# Mutations in a minibinder against a Rhodospirillaceae methyltransferase domain

Target, a methyltransferase domain-containing protein from a Rhodospirillaceae bacterium: MSFNMFPDYQSLETNTKGEPAKANRSIPDRVKDYGLLDYVTKDSIVLDLGCNRGFFGVFLSPHIQHYLGIDSDKNQIDYGVREIQSCSITNCNLAHQNFKCLNQKFDIILCLAFHIYVDMPMEEFGKCLISMLNPNGHLFLEGHPKGYHLPNSTLNEPESYWKPLTKTLFEQLTLISVKKIKDRELIRPFIHYRK

Starting minibinder, 91 residues: MSEESRRNIEAIWDDLKKVADPLSAEDWYDLLLIAAEVIKQANEGTISPSTVRKIADLMNELAVAAARGEFTPELLERVKAESRELLRRAQ

Predicted starting complex, target first:
């Protein structure tokens, strides 16, 4: 079994979240930057919104009970399913679907550079995220680099998304940490909340 | 952390909720960074309860100004600068 199932080499393709990719950020580095391993347990149930191929699920699988990844990109989901199977990982499921509020609760929710693709007001999305957290559950929220553009938008900074979302969450969740995450030459806002 | 620090951190949170609307997204994020650093230092025991109280008082100045319609960019920048200095010196 290979321990490096997602090799770290440069990709120039745009990721499924619409960001120009000069090189992929390594999954181990992102896990470290977010502090994820400090908060998962073998009983943790994890939701990954905008999961792509389920990279975090593969990495986290030995440390958690179950991972559910959701992405609207069928090709990435199908690729991720095959990779997960080839690695004999049995506790990671990927679902090809658009986001909708789930009736299930999670101990960990990853919302990493995802929220701008959600087709609902950010206050409503924030309430949905809160409703999907188990008591004492953790939300890891990462935004987009300064100056990021949606393809059909005049916004240089997604203020119509970030502030209303993060304010809604701040009103109901406990603030654990706030960070500026380095992504090579880019800086991403990051907030870790707890229910 | 001490009971005094816990109460003052809760006051910071309550006041941040009151000032979020007039803030730009960048300024809102800056204040969240400050609040998170207070929490971190209080958990580590590297900031005194009196310093936490001083930062809570600065955040309350913003909340009071917002409630009175007296919120200004100059006040915001002073509160950020003084809070950051207090956090730097606590280290």
């Amino acid at each position: 079994m290979s321990f490096n199932m997602f090799p770290d080499y440069q990709s120039l393709e745009t990721n499924t979240k619409g960001e120009p990719a000069k090189a992929n950020r390594s999954i181990p580095d992102r896990v470290k930057d977010y502090g994820l391993l400090d908060y998962v347990t073998k009983d943790s149930i994890v939701l990954d919104l905008g999961c792509n191929r389920g990279f975090f699920g593969v990495f986290l699988s030995p440390h958690i009970q179950h991972y559910l990844g959701i992405d609207s990109d069928k090709n990435q989901i199908d690729y991720g399913v095959r990779e997960i199977q080839s690695c004999s990982i049995t506790n990671c499921n990927l679902a090809h679907q658009n986001f909708k509020c789930l009736n299930q609760k999670f101990d960990i929710i990853l919302c990493l550079a995802f929220h701008i693709y959600v087709d609902m007001p950010m206050e409503e999305f924030g309430k949905c995220l809160i409703s999907m957290l188990n008591p004492n559950g953790h939300l890891f929220l990462e935004g987009h680099p300064k100056g990021y553009h949606l393809p059909n938008s005049t916004l240089n900074e997604p203020e119509s998304y970030w502030k209303p979302l993060t304010k809604t969450l701040f009103e109901q969740l406990t603030l654990i940490s706030v960070k500026k995450i380095k992504d090579r030459e880019l800086i991403r806002p990051f907030i870790h909340y707890r229910k | 952390m001490s009971e005094e620090s816990r109460r003052n951190i809760e006051a910071i949170w309550d006041d941040l909720k009151k000032v979020a609307d007039p803030l730009s997204a960048e300024d809102w994020y800056d204040l969240l960074l400050i609040a998170a650093e207070v929490i971190k230092q209080a958990n580590e025991g590297t900031i005194s309860p009196s310093t936490v109280r001083k930062i809570a008082d600065l955040m309350n100045e913003l909340a009071v100004a917002a409630a009175r319609g007296e919120f200004t960019p100059e006040l915001l920048e002073r509160v950020k600068a003084e809070s950051r200095e207090l956090l730097r010196r606590a280290q």

The target site combines a helical face (W162, K163, T166, K167, F170, E171) with strands that include L175, V178, K180, P189 and I191. The binder meets it with helix 1, helix 2 and the loop between them. All structures and effects here come from computational prediction, and none has been measured. Each mutant is built on and compared with the reference, the best design up to that point.

## Helix 1

D15S has a neutral predicted effect. Neither aspartate nor serine at this helix 1 position makes steady contact with the target, which probably explains why the charge can go. The starting design remains the reference.

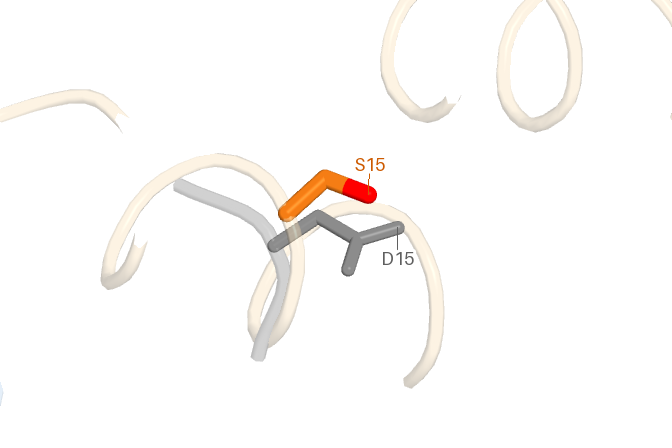
D15S, with the old side chain in gray and the new one in orange; target residues, blue in the close-ups, are too distant to appear here. The close-ups each come from a single predicted structure, whose polar contacts are dashed; a bond that most other predictions lack is treated as absent in the text.

W13K is predicted to boost binding and becomes the reference. The tryptophan lies against target F170 and T174, whereas the lysine keeps only F170. Contacts alone do not explain the gain, but the bulky indole may fit this edge of the site poorly.

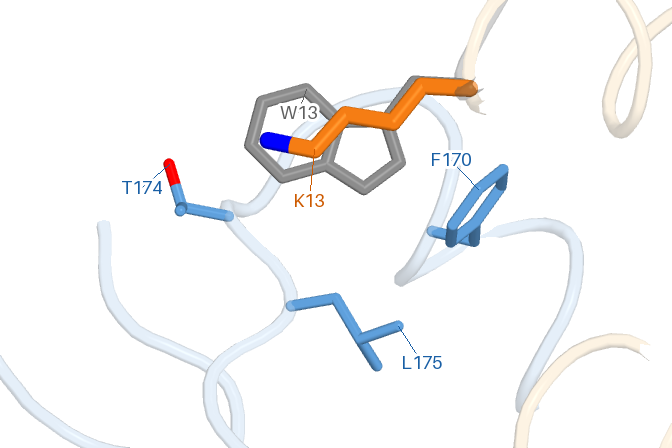
W13K beside target F170, T174 and L175.

## Helix 2 and the target strands

For A35F/A36G, the predicted effect is positive. In helix 2, A35 only grazes target L175, while F35 rests against both L175 and F170. G36 gives up the alanine's packing on target S177 and V178, keeping faint contact with L175 and V178. Binder I39 now reaches L175, and binder K13 hydrogen-bonds to the backbone of target L173.

The new ring plausibly covers a hydrophobic patch while glycine lets the helix settle closer, although their contributions cannot be separated. Both mutations join W13K in the reference, which all following mutants carry unless a position is changed again.

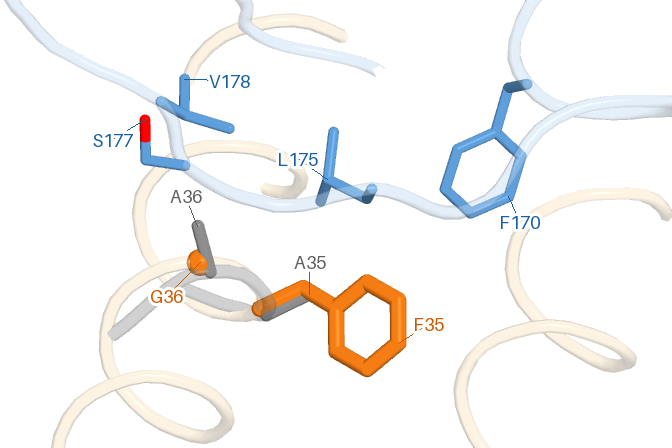
A35F/A36G with target F170, L175, S177 and V178.

Y29M/L33K is predicted to diminish binding. Binder Y29 sits among target W162, V178, P189 and I191 and hydrogen-bonds to the backbone of K179 and F190. Methionine keeps the nonpolar contacts but loses those bonds. One turn along, K33 retains target V178 and K180 but not K179, and binder L32 loses V178. Either the missing ring or a positive charge near the target's lysines could be responsible.

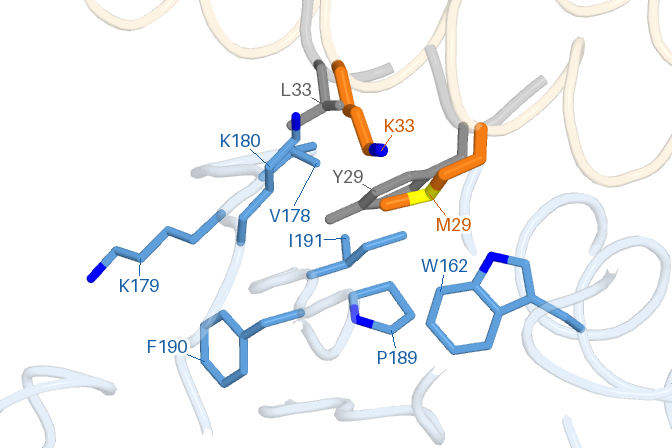
Y29M/L33K among target W162, V178, K179, K180, P189, F190 and I191.

Y29I alone has a negative predicted effect. Isoleucine still touches target W162 and P189, but V178, I191 and both backbone hydrogen bonds are lost. A short, branched side chain seems unable to fill the space that the ring occupies.

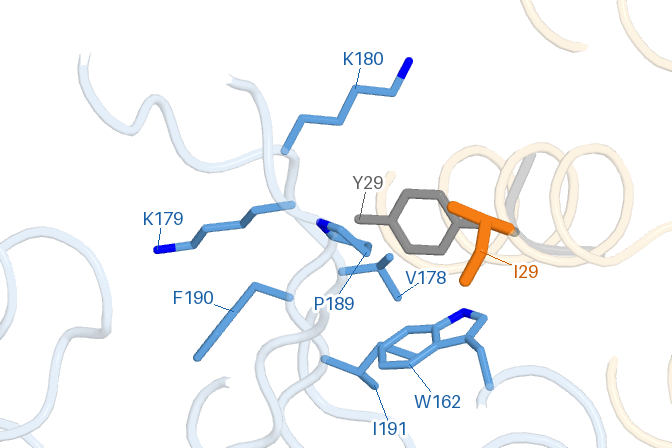
Y29I with target W162, V178, P189, I191 and neighboring residues.

## The loop and the center of the interface

S24T is predicted to leave binding about the same and is not kept. Serine and threonine at this loop position both merely brush target K163, so the added methyl group appears to matter little.

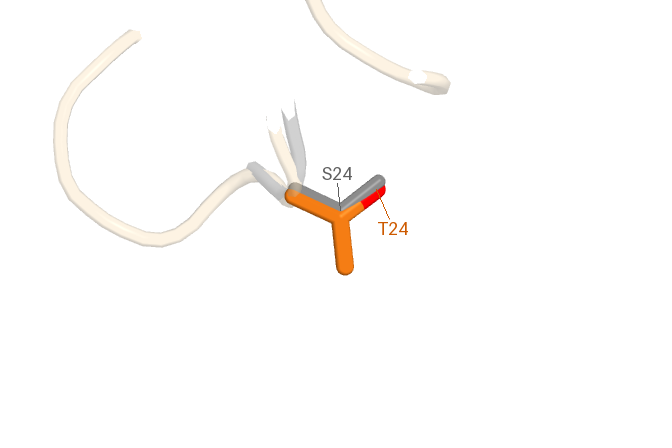
S24T, with no target residue near enough to be drawn.

The predicted effect of D21I/L32E is negative. In the binder loop, D21 forms a salt bridge with target K167 and a backbone hydrogen bond to K163, and isoleucine keeps neither. In helix 2, E32 trades the leucine's contact with target F170 for hydrogen bonds to W162 and T166, while still touching V178. Binder Y29 also loses target I191. The new bonds probably fail to repay a broken ion pair and a carboxylate in hydrophobic surroundings, but neither mutation is isolated.

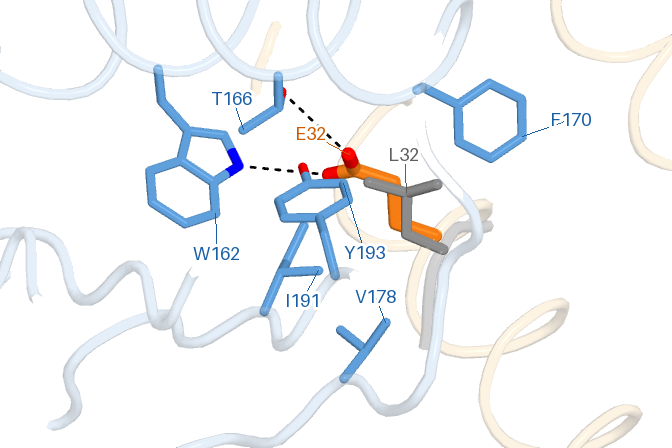
L32E near target W162, T166, F170, V178, I191 and Y193.

W28Y/F35L is predicted to diminish binding sharply. Binder W28 spans target K163, K167 and F170 and hydrogen-bonds to T166, whereas tyrosine reaches only K163. L35 keeps target F170 but loses L175. Although binder A25 gains contact with K163, helix 1 loosens: K13, L16 and K17 lose their links to target L173, F170 and E171, respectively. Shrinking both side chains around F170 may undermine the seating of both helices.

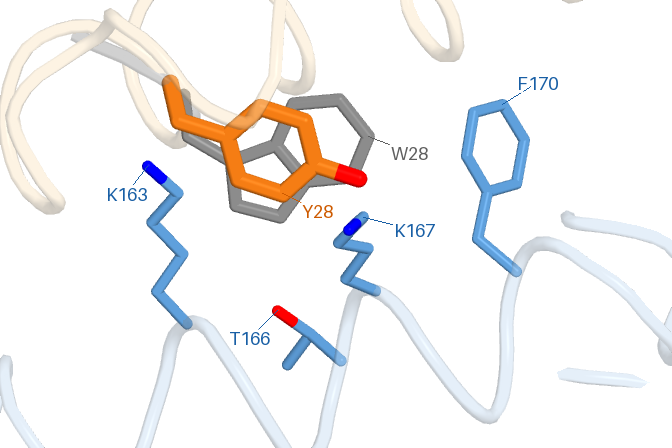
W28Y against target K163, T166, K167 and F170.

L33N has a negative predicted effect. The leucine in helix 2 lies along target V178, K179 and K180, but asparagine touches only V178, which neighboring binder L32 now loses. That same loss occurs in the mutant containing L33K, suggesting that a nonpolar residue here holds helix 2 against the strand.

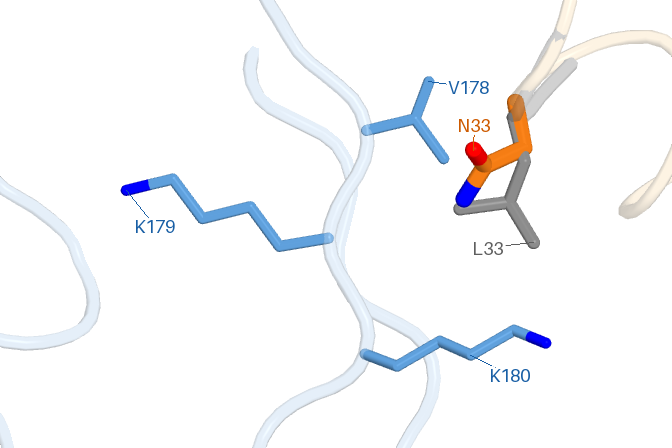
L33N alongside target V178, K179 and K180.

## Positions 13 and 29

For K13R, the predicted effect is neutral, and the lysine stays. Arginine preserves the contact with target F170 and the hydrogen bond to the L173 backbone, and adds another to the F170 backbone. An extra bond at the edge of the site may be worth little in competition with water.

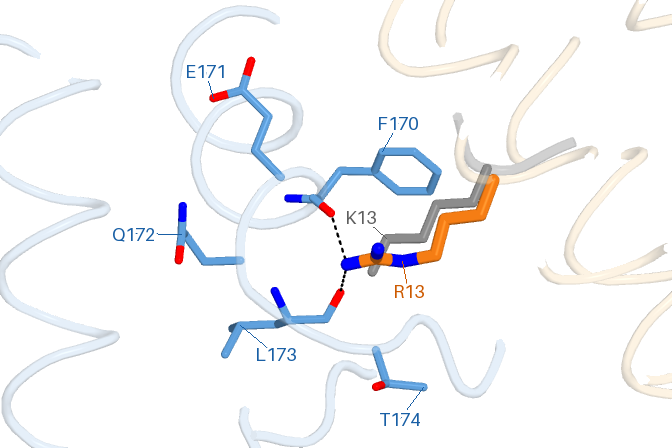
K13R near target F170, E171, Q172, L173 and T174.

K13A/Y29F is predicted to bind about as well as the reference, which it does not replace. A13 still touches target F170 but loses the bond to L173. F29 lacks the tyrosine's hydrogen bonds, yet keeps target W162, V178, P189 and I191 and adds K180.

Unless the two mutations offset each other, these hydrogen bonds are dispensable. Position 29 then depends more on its ring than on its hydroxyl, and the benefit of W13K probably comes mostly from removing tryptophan.

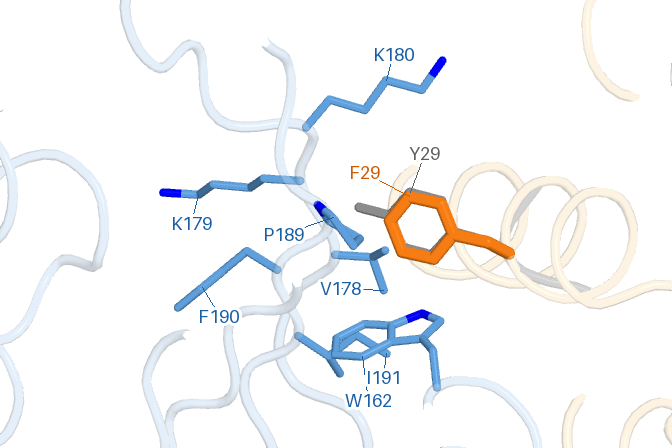
Y29F among target W162, V178, K180, P189, I191 and neighboring residues.

## Around target K163 and K167

L23K is predicted to diminish binding. In the reference, the backbones of binder A20, D21 and L23 all hydrogen-bond to target K163. The mutant loses these bonds and the salt bridge from D21 to target K167, gaining only a bond from the binder P22 backbone to K163. Because L23 binds through its backbone, its side chain may serve to shape the loop, and a new positive charge near K163 could add repulsion.

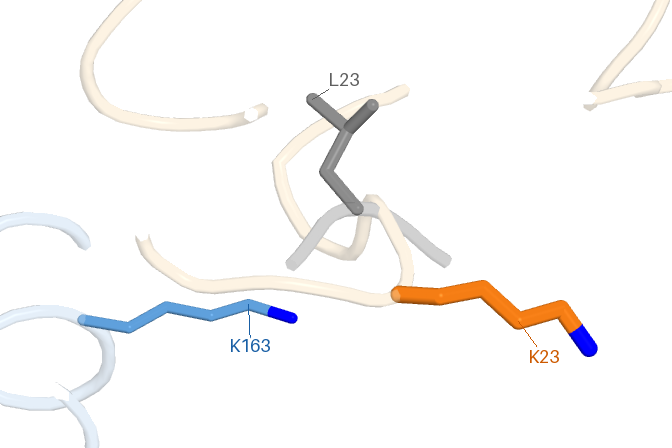
L23K next to target K163.

With L23Y/F35L, the predicted effect is negative. Y23 keeps the backbone bond to target K163, and L35 touches both F170 and L175. However, binder D21 loses its salt bridge with target K167, and binder K13 loses its bond to L173. Both position 23 mutants lack that salt bridge and both F35L mutants lack the K13 bond, hinting at a separate disturbance from each mutation, though F35L is never tested alone.

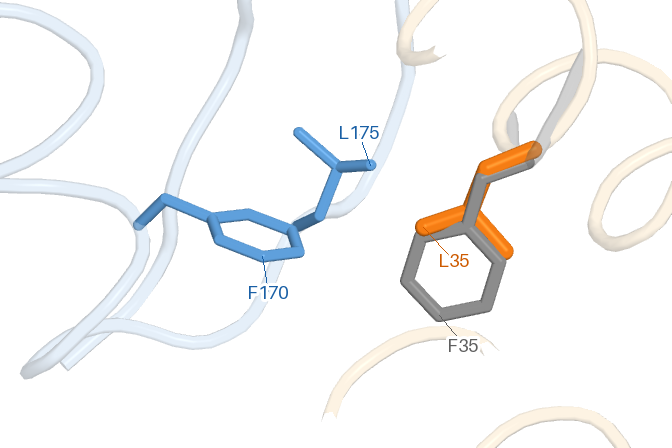
F35L with target F170 and L175.

A20E is predicted to diminish binding. At the end of helix 1, the alanine touches target K167 and bonds to K163 through its backbone. Glutamate keeps both interactions, adds packing against K163 and forms salt bridges with both lysines, so the contacts do not account for the result. Crowding or the cost of stripping water from the charges may outweigh the new pairs.

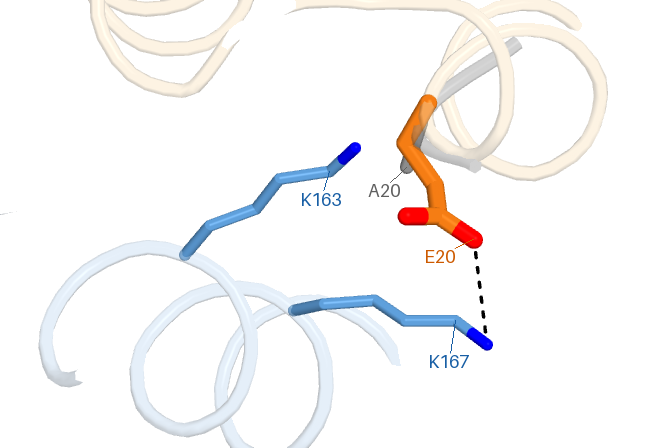
A20E with target K163 and K167.

## The nonpolar face of helix 2

L32I has a negative predicted effect. Isoleucine keeps target F170 and V178 and adds L175, while binder K13 gains a bond to the F170 backbone and binder Y29 gains contact with K180. Here too the contacts offer no explanation. Branching close to the backbone may suit this tightly packed helical position less well than leucine's shape.

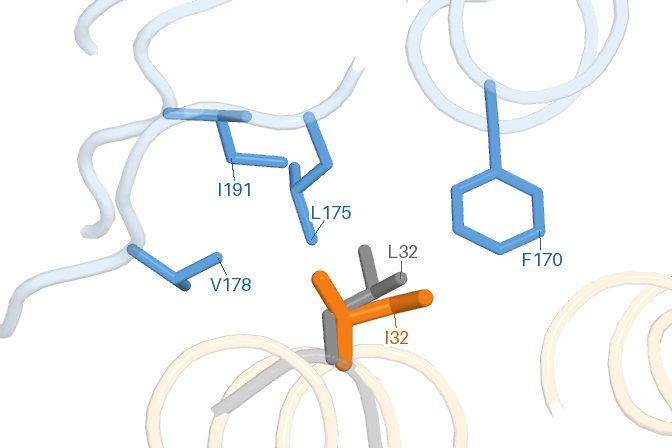
L32I among target F170, L175, V178 and I191.

A25S/Y29I is predicted to diminish binding. Early in helix 2, serine converts the alanine's packing against target E159 into a hydrogen bond, while I29 again reaches only W162 and P189. Since Y29I is unfavorable alone, it is the likely cause, and the serine does not make up for it.

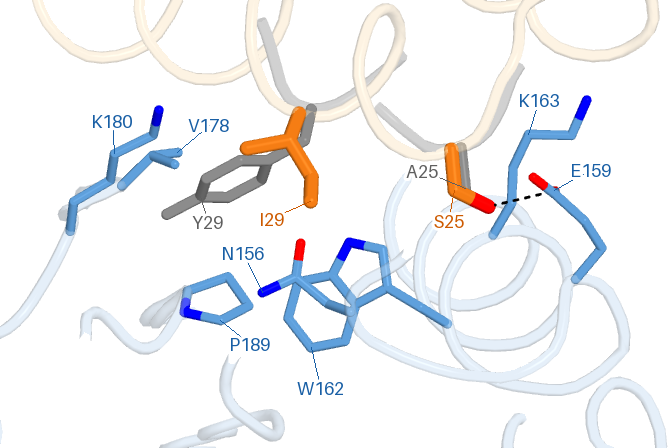
A25S/Y29I with target E159, W162, K163, V178, P189 and neighboring residues.

## What the target wants from a binder

The best design overall is W13K/A35F/A36G, which is predicted to bind far better than the starting design and has a confidently modelled interface.

Final sequence: MSEESRRNIEAIKDDLKKVADPLSAEDWYDLLLIFGEVIKQANEGTISPSTVRKIADLMNELAVAAARGEFTPELLERVKAESRELLRRAQ

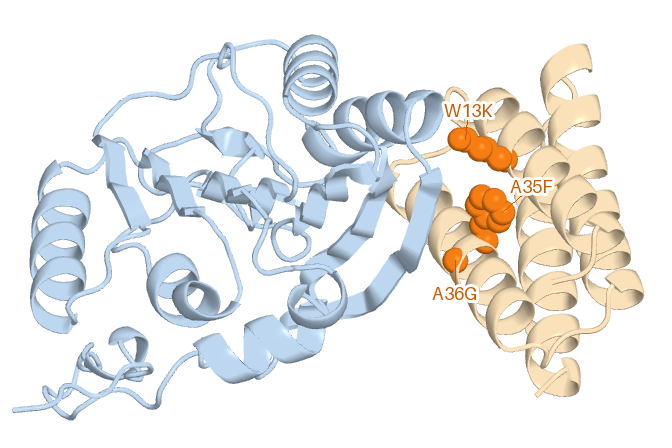
The final complex, with the target in pale blue, the binder in pale orange and side chains that differ from the start as orange spheres.

The predictions favor a continuous hydrophobic face on binder helix 2. W28 bridges the target helix, an aromatic ring at 29 fills the space beside target W162 and P189, and leucines at 32 and 33 cover V178. F35, introduced with G36, extends this face across target F170 and L175, although the support for W28, F35 and G36 comes only from double mutants.

Against target K163 and K167, the predictions favor a small residue at binder position 20 and a loop that retains D21 and L23, preserving the backbone hydrogen bonds and the salt bridge. Position 13 appears to accept lysine, arginine or alanine, and positions 15 and 24 tolerate the small polar changes tried.

They argue against tryptophan at 13, glutamate at 20, lysine at 23, isoleucine at 29 or 32, and polar replacements for the helix 2 leucines. Added hydrogen bonds and salt bridges do not by themselves improve predicted binding at this site, where side-chain shape seems to matter more.